Mutational analysis of a minibinder against an SRPBCC domain-containing protein

The target was an SRPBCC domain-containing protein from Armatimonadota, with the sequence: MKTILIKGALLVLANVGMSSDATTPIVASAVVSGPVAEVWKAYTTCEGLNSWMVAASAVDLRVGGYIRTSYTKGSDCTGPDVIENRILSFDPERMVSMQTVRTPERFPFKEAIKKTWVNIYFEPMGQTKTKVTCRMMGFDSTPDSVQLRKFFEQGNQLELDKLVEYFSKK

The starting design was an 80-residue minibinder: SKKKFDKFWDDIEKIIAKYNKDIQKEKDKAIEKYAEKFKKGIELTEEEMEEARKIKRRLDKKFERDQRNAHKELFAPDDD

The two are predicted to dock like this:
């Protein structure tokens, strides 16, 4: 009886979405009202990140460098509540790739996030607009990774929405 | 502030836990609701599958709304 019920419930729940697409990349995108050079600086400089995304940041823009962010105003970006991304690769004004190597203490999925990486693409749309695409990879079927993917699927788009709003007011 | 960021992560953890609990609750309901069909080897109809998809969409929209609200509180200016 329980084995038959479990099979039927698995068919229903395949459509309720417990595990479909657990390992595929997630993609967020937006069109930003700014030239590609300005949008690139907004993501890759301390001054840029502090203007729209975070309270404090530190950037070492090189392969093997870092982007460190903190939501604590005045932070020197060395404390335990820092988010640190290692820069894996970049092509100026076209793409930056990074991987989270340090998370805040309260972050719930520390091991799963370290297996992921993100590519941010910048595509000029004439001289006044830029299409930004955030593509995040490295998810697996473990429960922690599935929950992490659910969180970032919405979170990455919310971040891009803030960037769009920031440039709409410049 | 550190307080707002700690609250944000606490809220995210609760939102995820609630979503997972609600999904499991709907799984348990489906097991009970369709028990007789499963005993007889009868597949669910397209209407029954669509009902399950509607429930999933509702839970997903609630998760999206709750996450958006937590994000909004994080960036609200009144604590900065």
């Amino acid at each position: 009886m329980k084995t038959i019920l479990i099979k039927g419930a698995l068919l229903v729940l395949a459509n309720v979405g417990m595990s479909s697409d657990a390992t595929t990349p997630i993609v967020a995108s937006a069109v930003v009202s700014g030239p590609v050079a300005e949008v690139w600086k907004a993501y890759t400089t301390c001054e840029g990140l502090n203007s729209w995304m975070v309270a404090a940041s530190a950037v070492d823009l090189r392969v093997g460098g870092y982007i460190r962010t903190s939501y604590t105003k005045g932070s020197d970006c060395t404390g335990p509540d820092v988010i640190e991304n290692r820069i894996l690769s970049f092509d100026p004004e076209r793409m930056v790739s990074m991987q989270t190597v340090r998370t805040p203490e309260r972050f719930p999925f520390k091991e799963a996030i370290k297996k992921t990486w993100v590519n941010i693409y910048f595509e000029p749309m004439g001289q006044t607009k830029t299409k930004v695409t955030c593509r995040m990879m490295g998810f697996d079927s473990t429960p922690d990774s599935v929950q992490l993917r659910k969180f970032f699927e919405q979170g990455n788009q919310l971040e891009l929405d803030k960037l769009v709003e920031y440039f709409s007011k410049k | 502030s550190k307080k707002k960021f700690d609250k944000f992560w606490d809220d995210i953890e609760k939102i995820i836990a609630k979503y997972n609990k609600d999904i499991q609750k709907e799984k348990d309901k489906a097991i009970e609701k369709y028990a007789e069909k499963f005993k007889k080897g009868i597949e669910l109809t397209e209407e029954e599958m669509e009902e399950a998809r509607k429930i999933k969409r509702r839970l997903d929209k609630k998760f999206e709304r709750d996450q958006r609200n937590a994000h909004k509180e994080l960036f609200a200016p009144d604590d900065d």

All structures and binding effects described here were predicted computationally, and none is an experimental finding.

The first variant carried I31V. Ile31, in the binder's first helix, only grazed target Ala9. With I31V in place, the binder was predicted to bind about as well as the starting design. Valine made the same marginal contact, suggesting that the missing methyl group had contributed little. The starting design remained the parent.

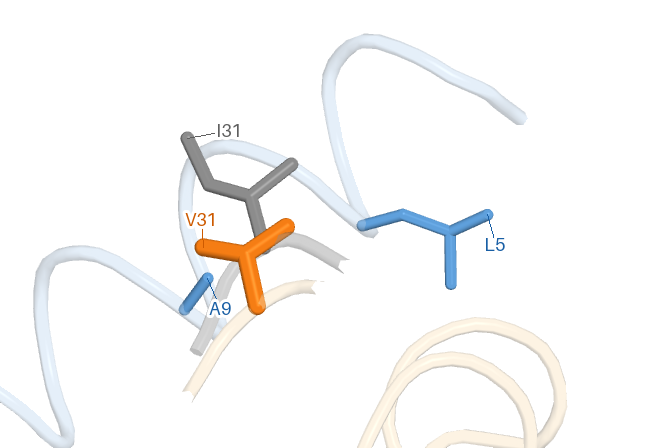
I31V near target Leu5 and Ala9, with the old side chain in gray, the new one in orange and target residues in blue. The close-ups each come from a single predicted structure, whose polar contacts are dashed; only those that persist from model to model count as bonds in the text.

D10A removed a first-helix aspartate that formed a salt bridge with Arg106, in a target loop. The modelled complex appeared less stable than the parent, and the mutation was dropped. The variant could not be placed reliably on the target, possibly because the charge pair had helped to position the helix.

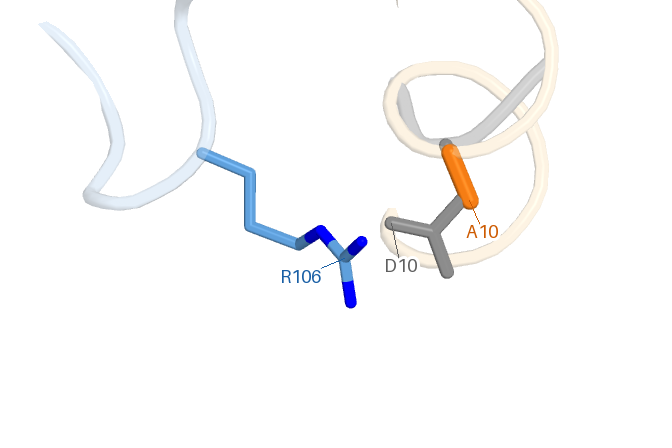
D10A beside target Arg106.

A30V enlarged a first-helix alanine that had no consistent target contact. When it was introduced, predicted binding improved. Val30 packed against target Val12, as did binder Phe38, so the branched side chain probably extended a small hydrophobic patch. This variant became the parent.

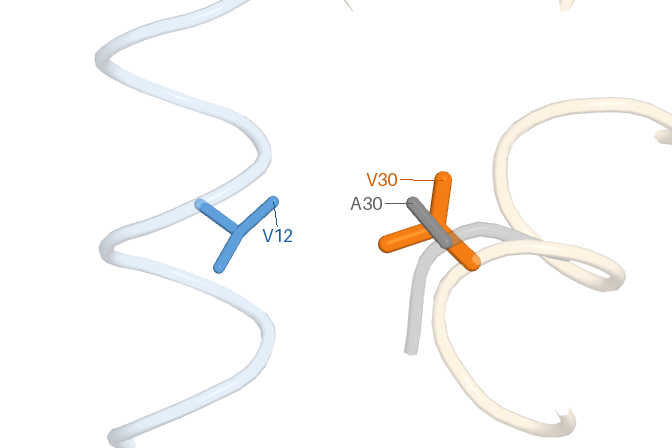
A30V beside target Val12.

W9E replaced a first-helix tryptophan lying against target Pro104, Arg106, Phe107, Pro108 and Phe151. With this mutation, binding was expected to weaken. The binder adopted a different pose, in which Glu9 hydrogen-bonded to target Asn119 and Tyr121, paired with Arg135 and touched Met137. Losing the broad aromatic surface apparently unseated this parent, which was retained.

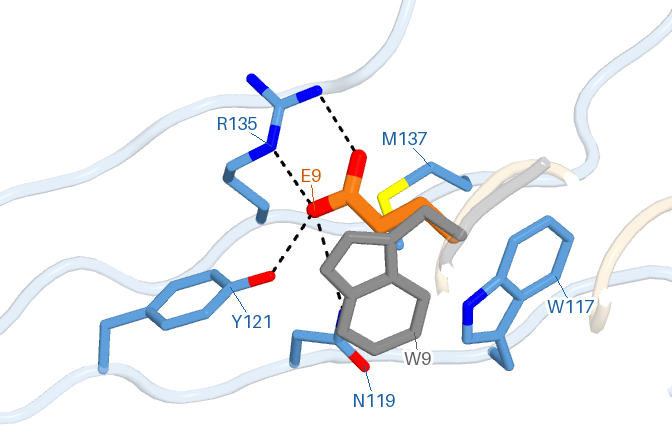
W9E, with the old binder laid onto the new pose, near target Trp117, Asn119, Tyr121, Arg135 and Met137.

S1M/F38A/M49I altered binder Ser1, which brushed target Tyr71; Phe38, which covered Leu5, Gly8, Ala9 and Val12; and second-helix Met49, which contacted Val12 and Asn15. This binder was predicted to bind less well and was set aside. Its pose shifted, with Met1 reaching target Lys73 while Ala38 and Ile49 made only glancing contacts. Poorer hydrophobic coverage of the target's N-terminal segment was a possible cause, although the mutations were not separated.

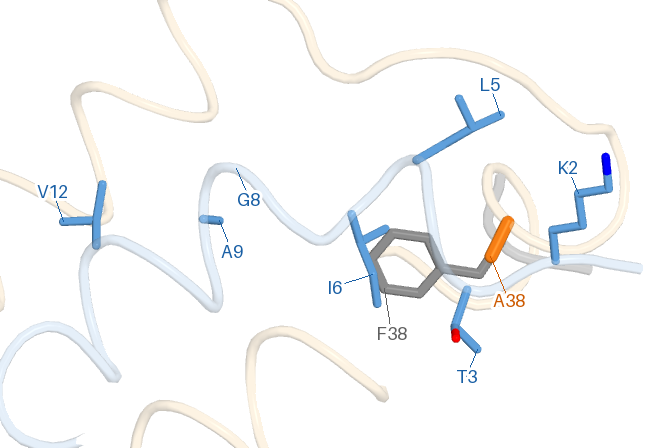
F38A near target Leu5, Gly8, Ala9 and Val12.

D10T/E13Q/F75W changed two binder acids paired with target Arg106, together with second-helix Phe75, which lay against target Tyr71, Leu158, Glu159 and Lys162. The computed complex appeared less stable, so the parent was kept. Thr10 and Gln13 offered Arg106 hydrogen bonds in place of salt bridges, and Trp75 gained target Met53 but lost Tyr71 and Leu158. Either the lost charges or the repositioned ring could have been responsible.

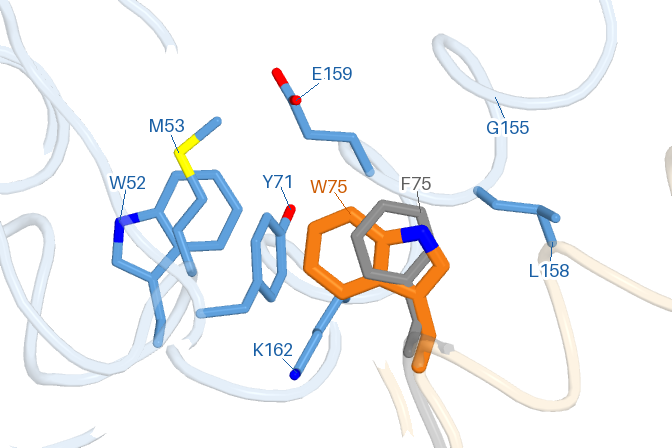
F75W near target Met53, Tyr71, Leu158, Glu159 and Lys162.

L44F changed a leucine in the loop between the binder's helices that rested on target Val12. Its introduction weakened predicted binding, and it was discarded. Phe44 still touched Val12, but binder Val30 no longer did, suggesting that the larger ring disturbed the neighboring packing.

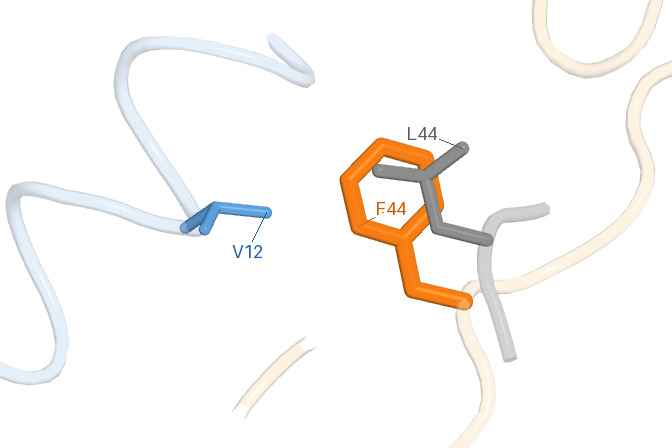
L44F beside target Val12.

F5Y/Y19Q/R68L affected binder Phe5, which contacted target Tyr71, Asp81 and Pro104; Tyr19, which contacted Gln147; and Arg68, which contacted Gln154. Binding was expected to weaken with these mutations, and none was kept. No dependable pose emerged, leaving no contacts from which to explain the loss.

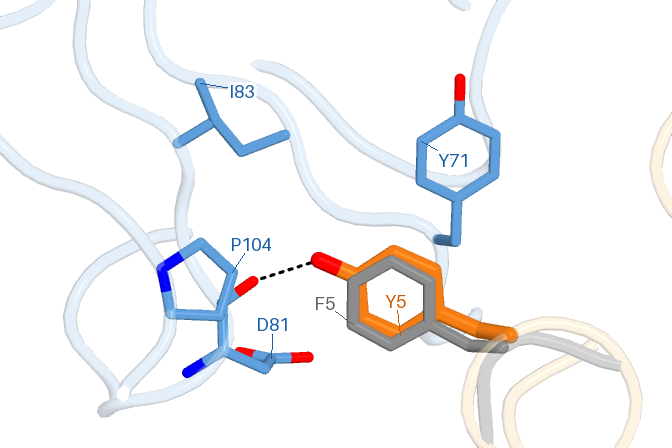
F5Y near target Tyr71, Asp81, Ile83 and Pro104.

W9E/F38L/H71W combined the earlier replacement of binder Trp9, on the target's Arg106 loop and Phe151, with changes to Phe38, on its N-terminal helix, and second-helix His71, on Phe151, Gly155 and Leu158. This binder was predicted to bind better and became the parent. In a shifted pose, Glu9 formed a salt bridge with target Arg106 and Leu38 touched Lys7. Trp71 kept the histidine's partners, added Phe152 and Gln154, and hydrogen-bonded to the Phe151 backbone. Because W9E alone had been unfavorable, its effect seemed to depend on context. The larger ring at position 71 may have compensated for the lost tryptophan, but no variant isolated it.

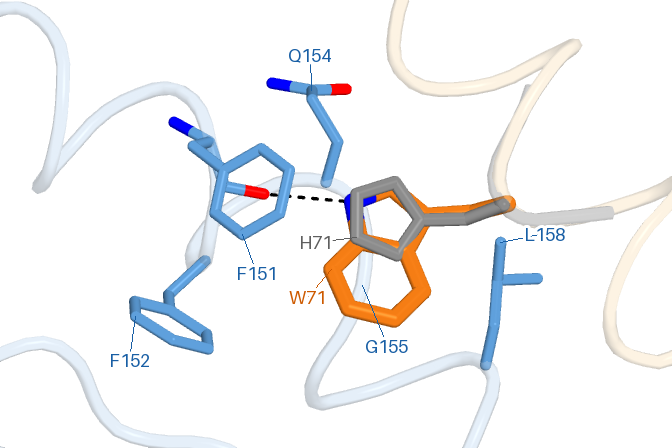
H71W against target Phe151, Phe152, Gln154, Gly155 and Leu158.

Q67L replaced a second-helix glutamine lying against target Phe151 and Gln154. Carrying this mutation, the modelled complex appeared far more stable than the parent. Leu67 retained both contacts and added target Lys150. A nonpolar side chain probably suited the phenyl ring and the aliphatic portions of its neighbors, while avoiding the cost of burying a polar amide. The variant became the new parent.

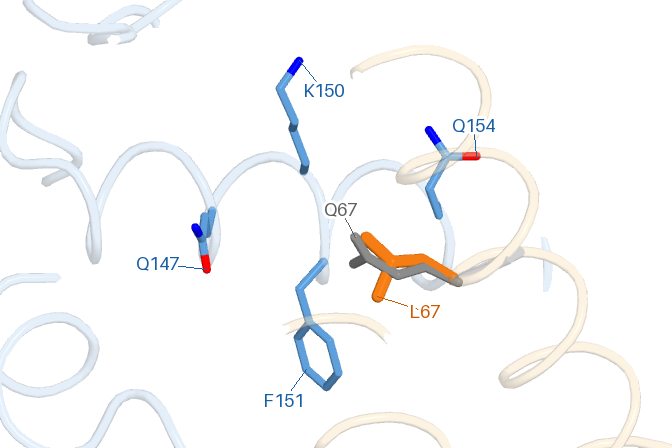
Q67L among target Gln147, Lys150, Phe151 and Gln154.

V30A/A52L/F75L altered binder Val30, now on target Ala9 and Leu10; second-helix Ala52, on Ala9; and Phe75, on Leu158, Glu159 and Lys162. Their introduction left predicted binding essentially unchanged, and the parent stood. Ala30 made only faint contact, Leu52 reached target Leu13, and Leu75 kept Leu158 and Lys162. The larger residue at position 52 may have offset the smaller one at 30, or both sites may have been tolerant in this pose.

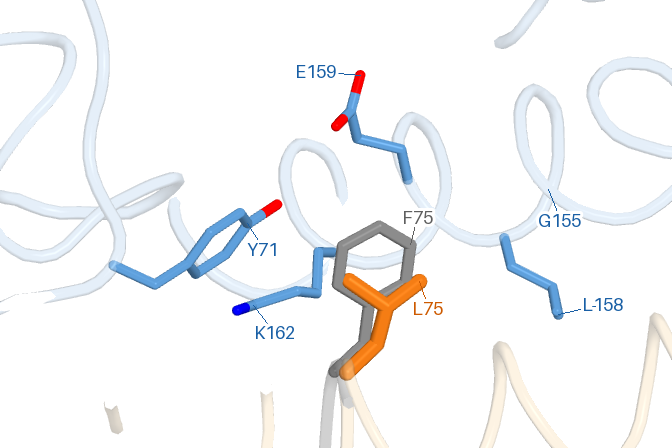
F75L near target Leu158, Glu159 and Lys162.

V30A/A52R/F63Q changed the same two binder residues facing target Ala9, along with second-helix Phe63, which packed against Gln147 and Lys150. Binding was expected to weaken greatly, and the variant was rejected. Its placement on the target was uncertain. As V30A had been tolerated in the preceding combination, a charge beside the hydrophobic target helix or the loss of the Phe63 ring seemed likelier causes.

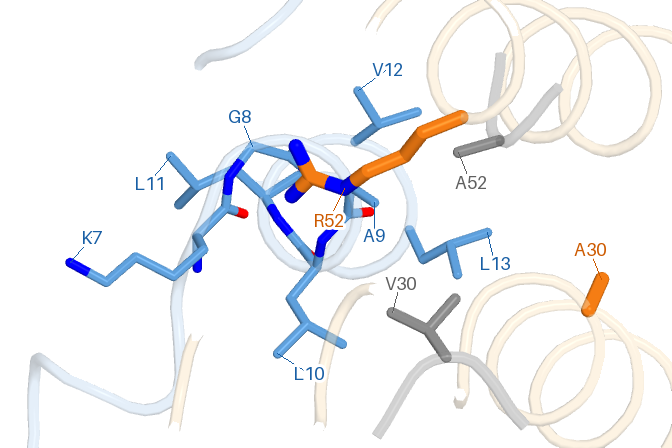
V30A and A52R, laid onto the earlier design's pose, near target Ala9, Leu10, Val12 and Leu13.

D10K/E64L/L74I involved binder Asp10, paired with target Arg106; Leu74, on target Tyr71; and second-helix Glu64, which formed a salt bridge with Lys150 and touched Gln154, though near the like-charged Glu153. This binder was predicted to bind much less well and was not retained. No reliable pose was found. Removing two salt-bridging acids and placing a lysine near Arg106 offered a plausible explanation, but the individual effects were unresolved.

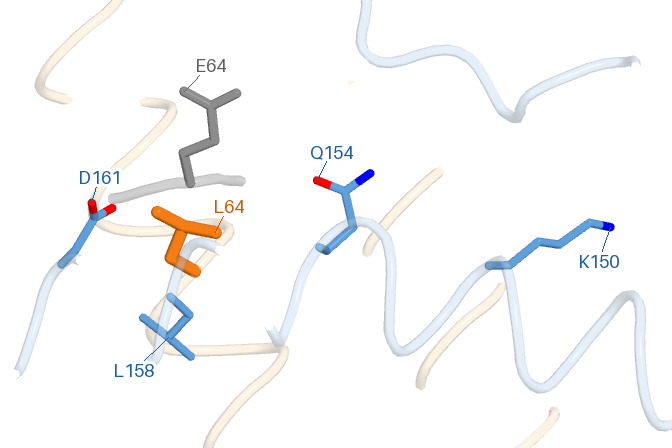
E64L near target Lys150, Gln154, Leu158 and Asp161.

I31L/D60G/E64Q changed binder Ile31, now against target Leu10; Asp60, at the edge of contact with Lys150; and Glu64, the salt-bridge partner of that lysine. The computed complex appeared far less stable, so the parent was kept. Its geometry could not be established. Both acids near Lys150 had been removed, and glycine may also have destabilized the second helix.

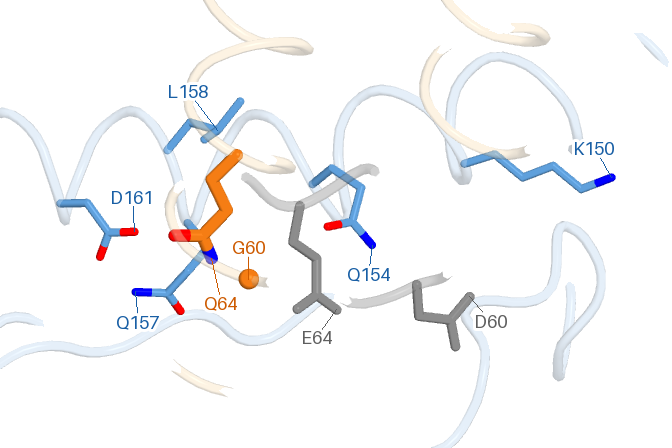
E64Q and D60G near target Lys150, Gln154 and Gln157.

I16V shortened a first-helix isoleucine that contacted target Pro108 and Phe109. When it was introduced, predicted binding hardly changed, and it was not adopted. Val16 kept Phe109 but lost Pro108, suggesting that a smaller hydrophobic residue was sufficient here.

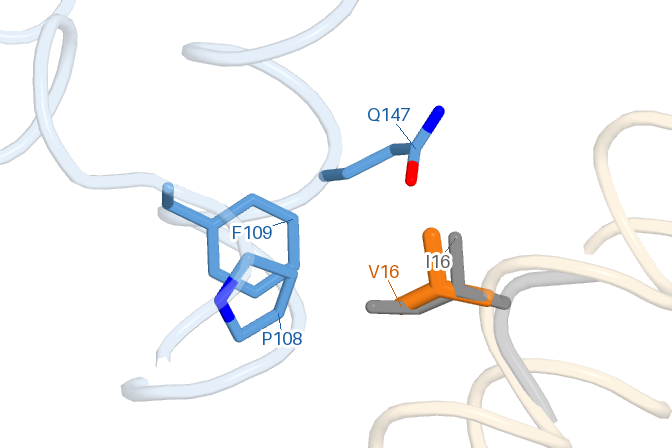
I16V near target Pro108, Phe109 and Gln147.

F63T replaced the binder ring lying across target Gln147 and Lys150. With this mutation alone, binding was expected to weaken sharply, and Phe63 was retained. Thr63 made no lasting target contact, presumably being too short and polar to cover those side chains. The result was consistent with F63Q having contributed to the earlier loss.

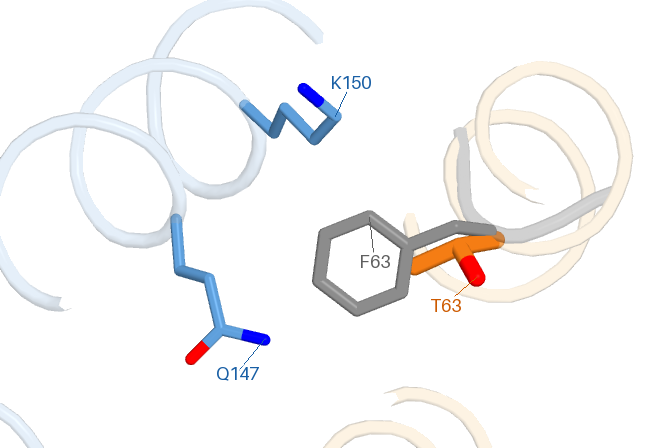
F63T beside target Gln147 and Lys150.

R68I changed a second-helix arginine that packed against target Gln154 and Leu158. With R68I in place, the binder was predicted to bind less well, and the parent stood. Ile68 reached only Gln154, and binder Glu64 lost its contact with that residue. The long, flexible arginine probably spanned this surface better than a short, branched side chain.

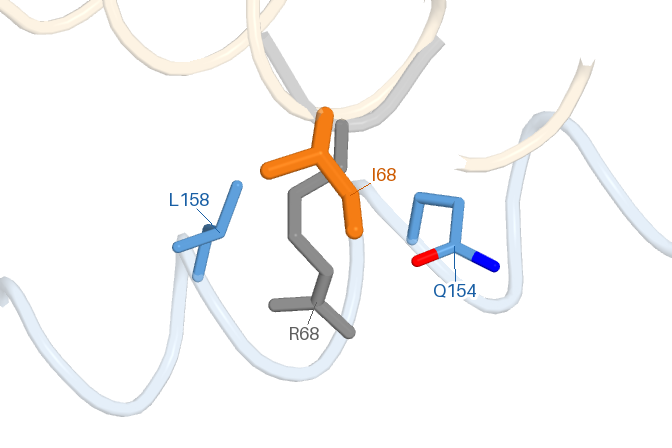
R68I beside target Gln154 and Leu158.

F75N put a small polar residue in place of the binder phenylalanine on target Leu158, Glu159 and Lys162. The modelled complex appeared about as stable as the parent, which was kept. Asn75 contacted only Lys162, implying that the ring added little in this pose.

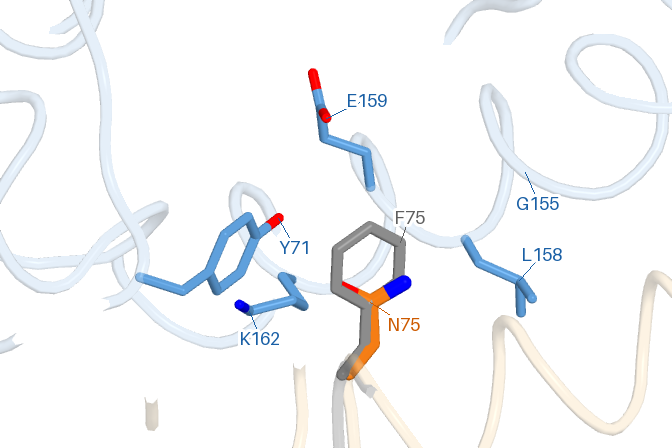
F75N near target Leu158, Glu159 and Lys162.

The best design overall was the Q67L variant, which carried W9E/A30V/F38L/Q67L/H71W relative to the start. It had a confidently modelled interface and was predicted to bind far better than the starting design.

Its sequence was: SKKKFDKFEDDIEKIIAKYNKDIQKEKDKVIEKYAEKLKKGIELTEEEMEEARKIKRRLDKKFERDLRNAWKELFAPDDD

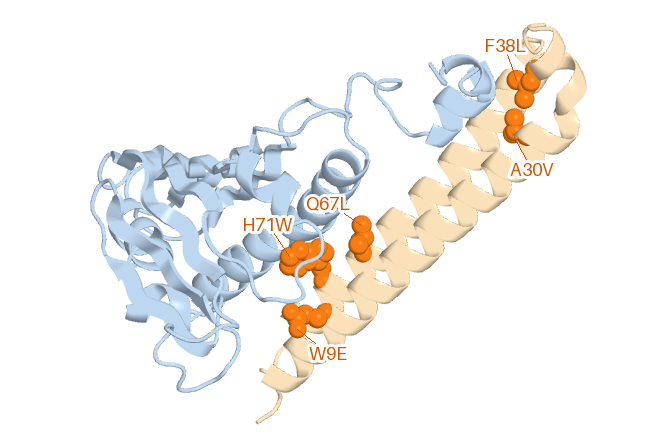
The final complex, with the target in pale blue, the binder in pale orange and side chains that differ from the start as orange spheres.

Overall, the predictions favored substantial nonpolar side chains along the target helix from Gln147 to Leu158. Binder Phe63 and Leu67 had the clearest support from single mutations, and polar alternatives at either position were disfavored. Trp71, Phe8 and Ile12 also packed around target Phe151, although their separate contributions were untested. At position 68, the reach of arginine was preferred to isoleucine.

The predictions also favored acids opposite the target's basic residues, with binder Glu9, Asp10 and Glu13 facing Arg106 and Glu64 facing Lys150. Only Asp10 was removed in isolation, but every variant lacking Asp10 or Glu64 fared worse. Glu9 was favorable only in the company of Leu38 and Trp71.

Against target Ala9 to Leu13, modest hydrophobic residues such as binder Val30 were suitable, whereas phenylalanine at position 44 was not. Positions 16 and 31 tolerated valine where tested, and position 75 accepted asparagine in the final pose. The changes to avoid, according to the predictions, were replacing Phe63 with a smaller polar residue, neutralizing or reversing the acids that faced Arg106 and Lys150, and removing Trp9 without accompanying changes.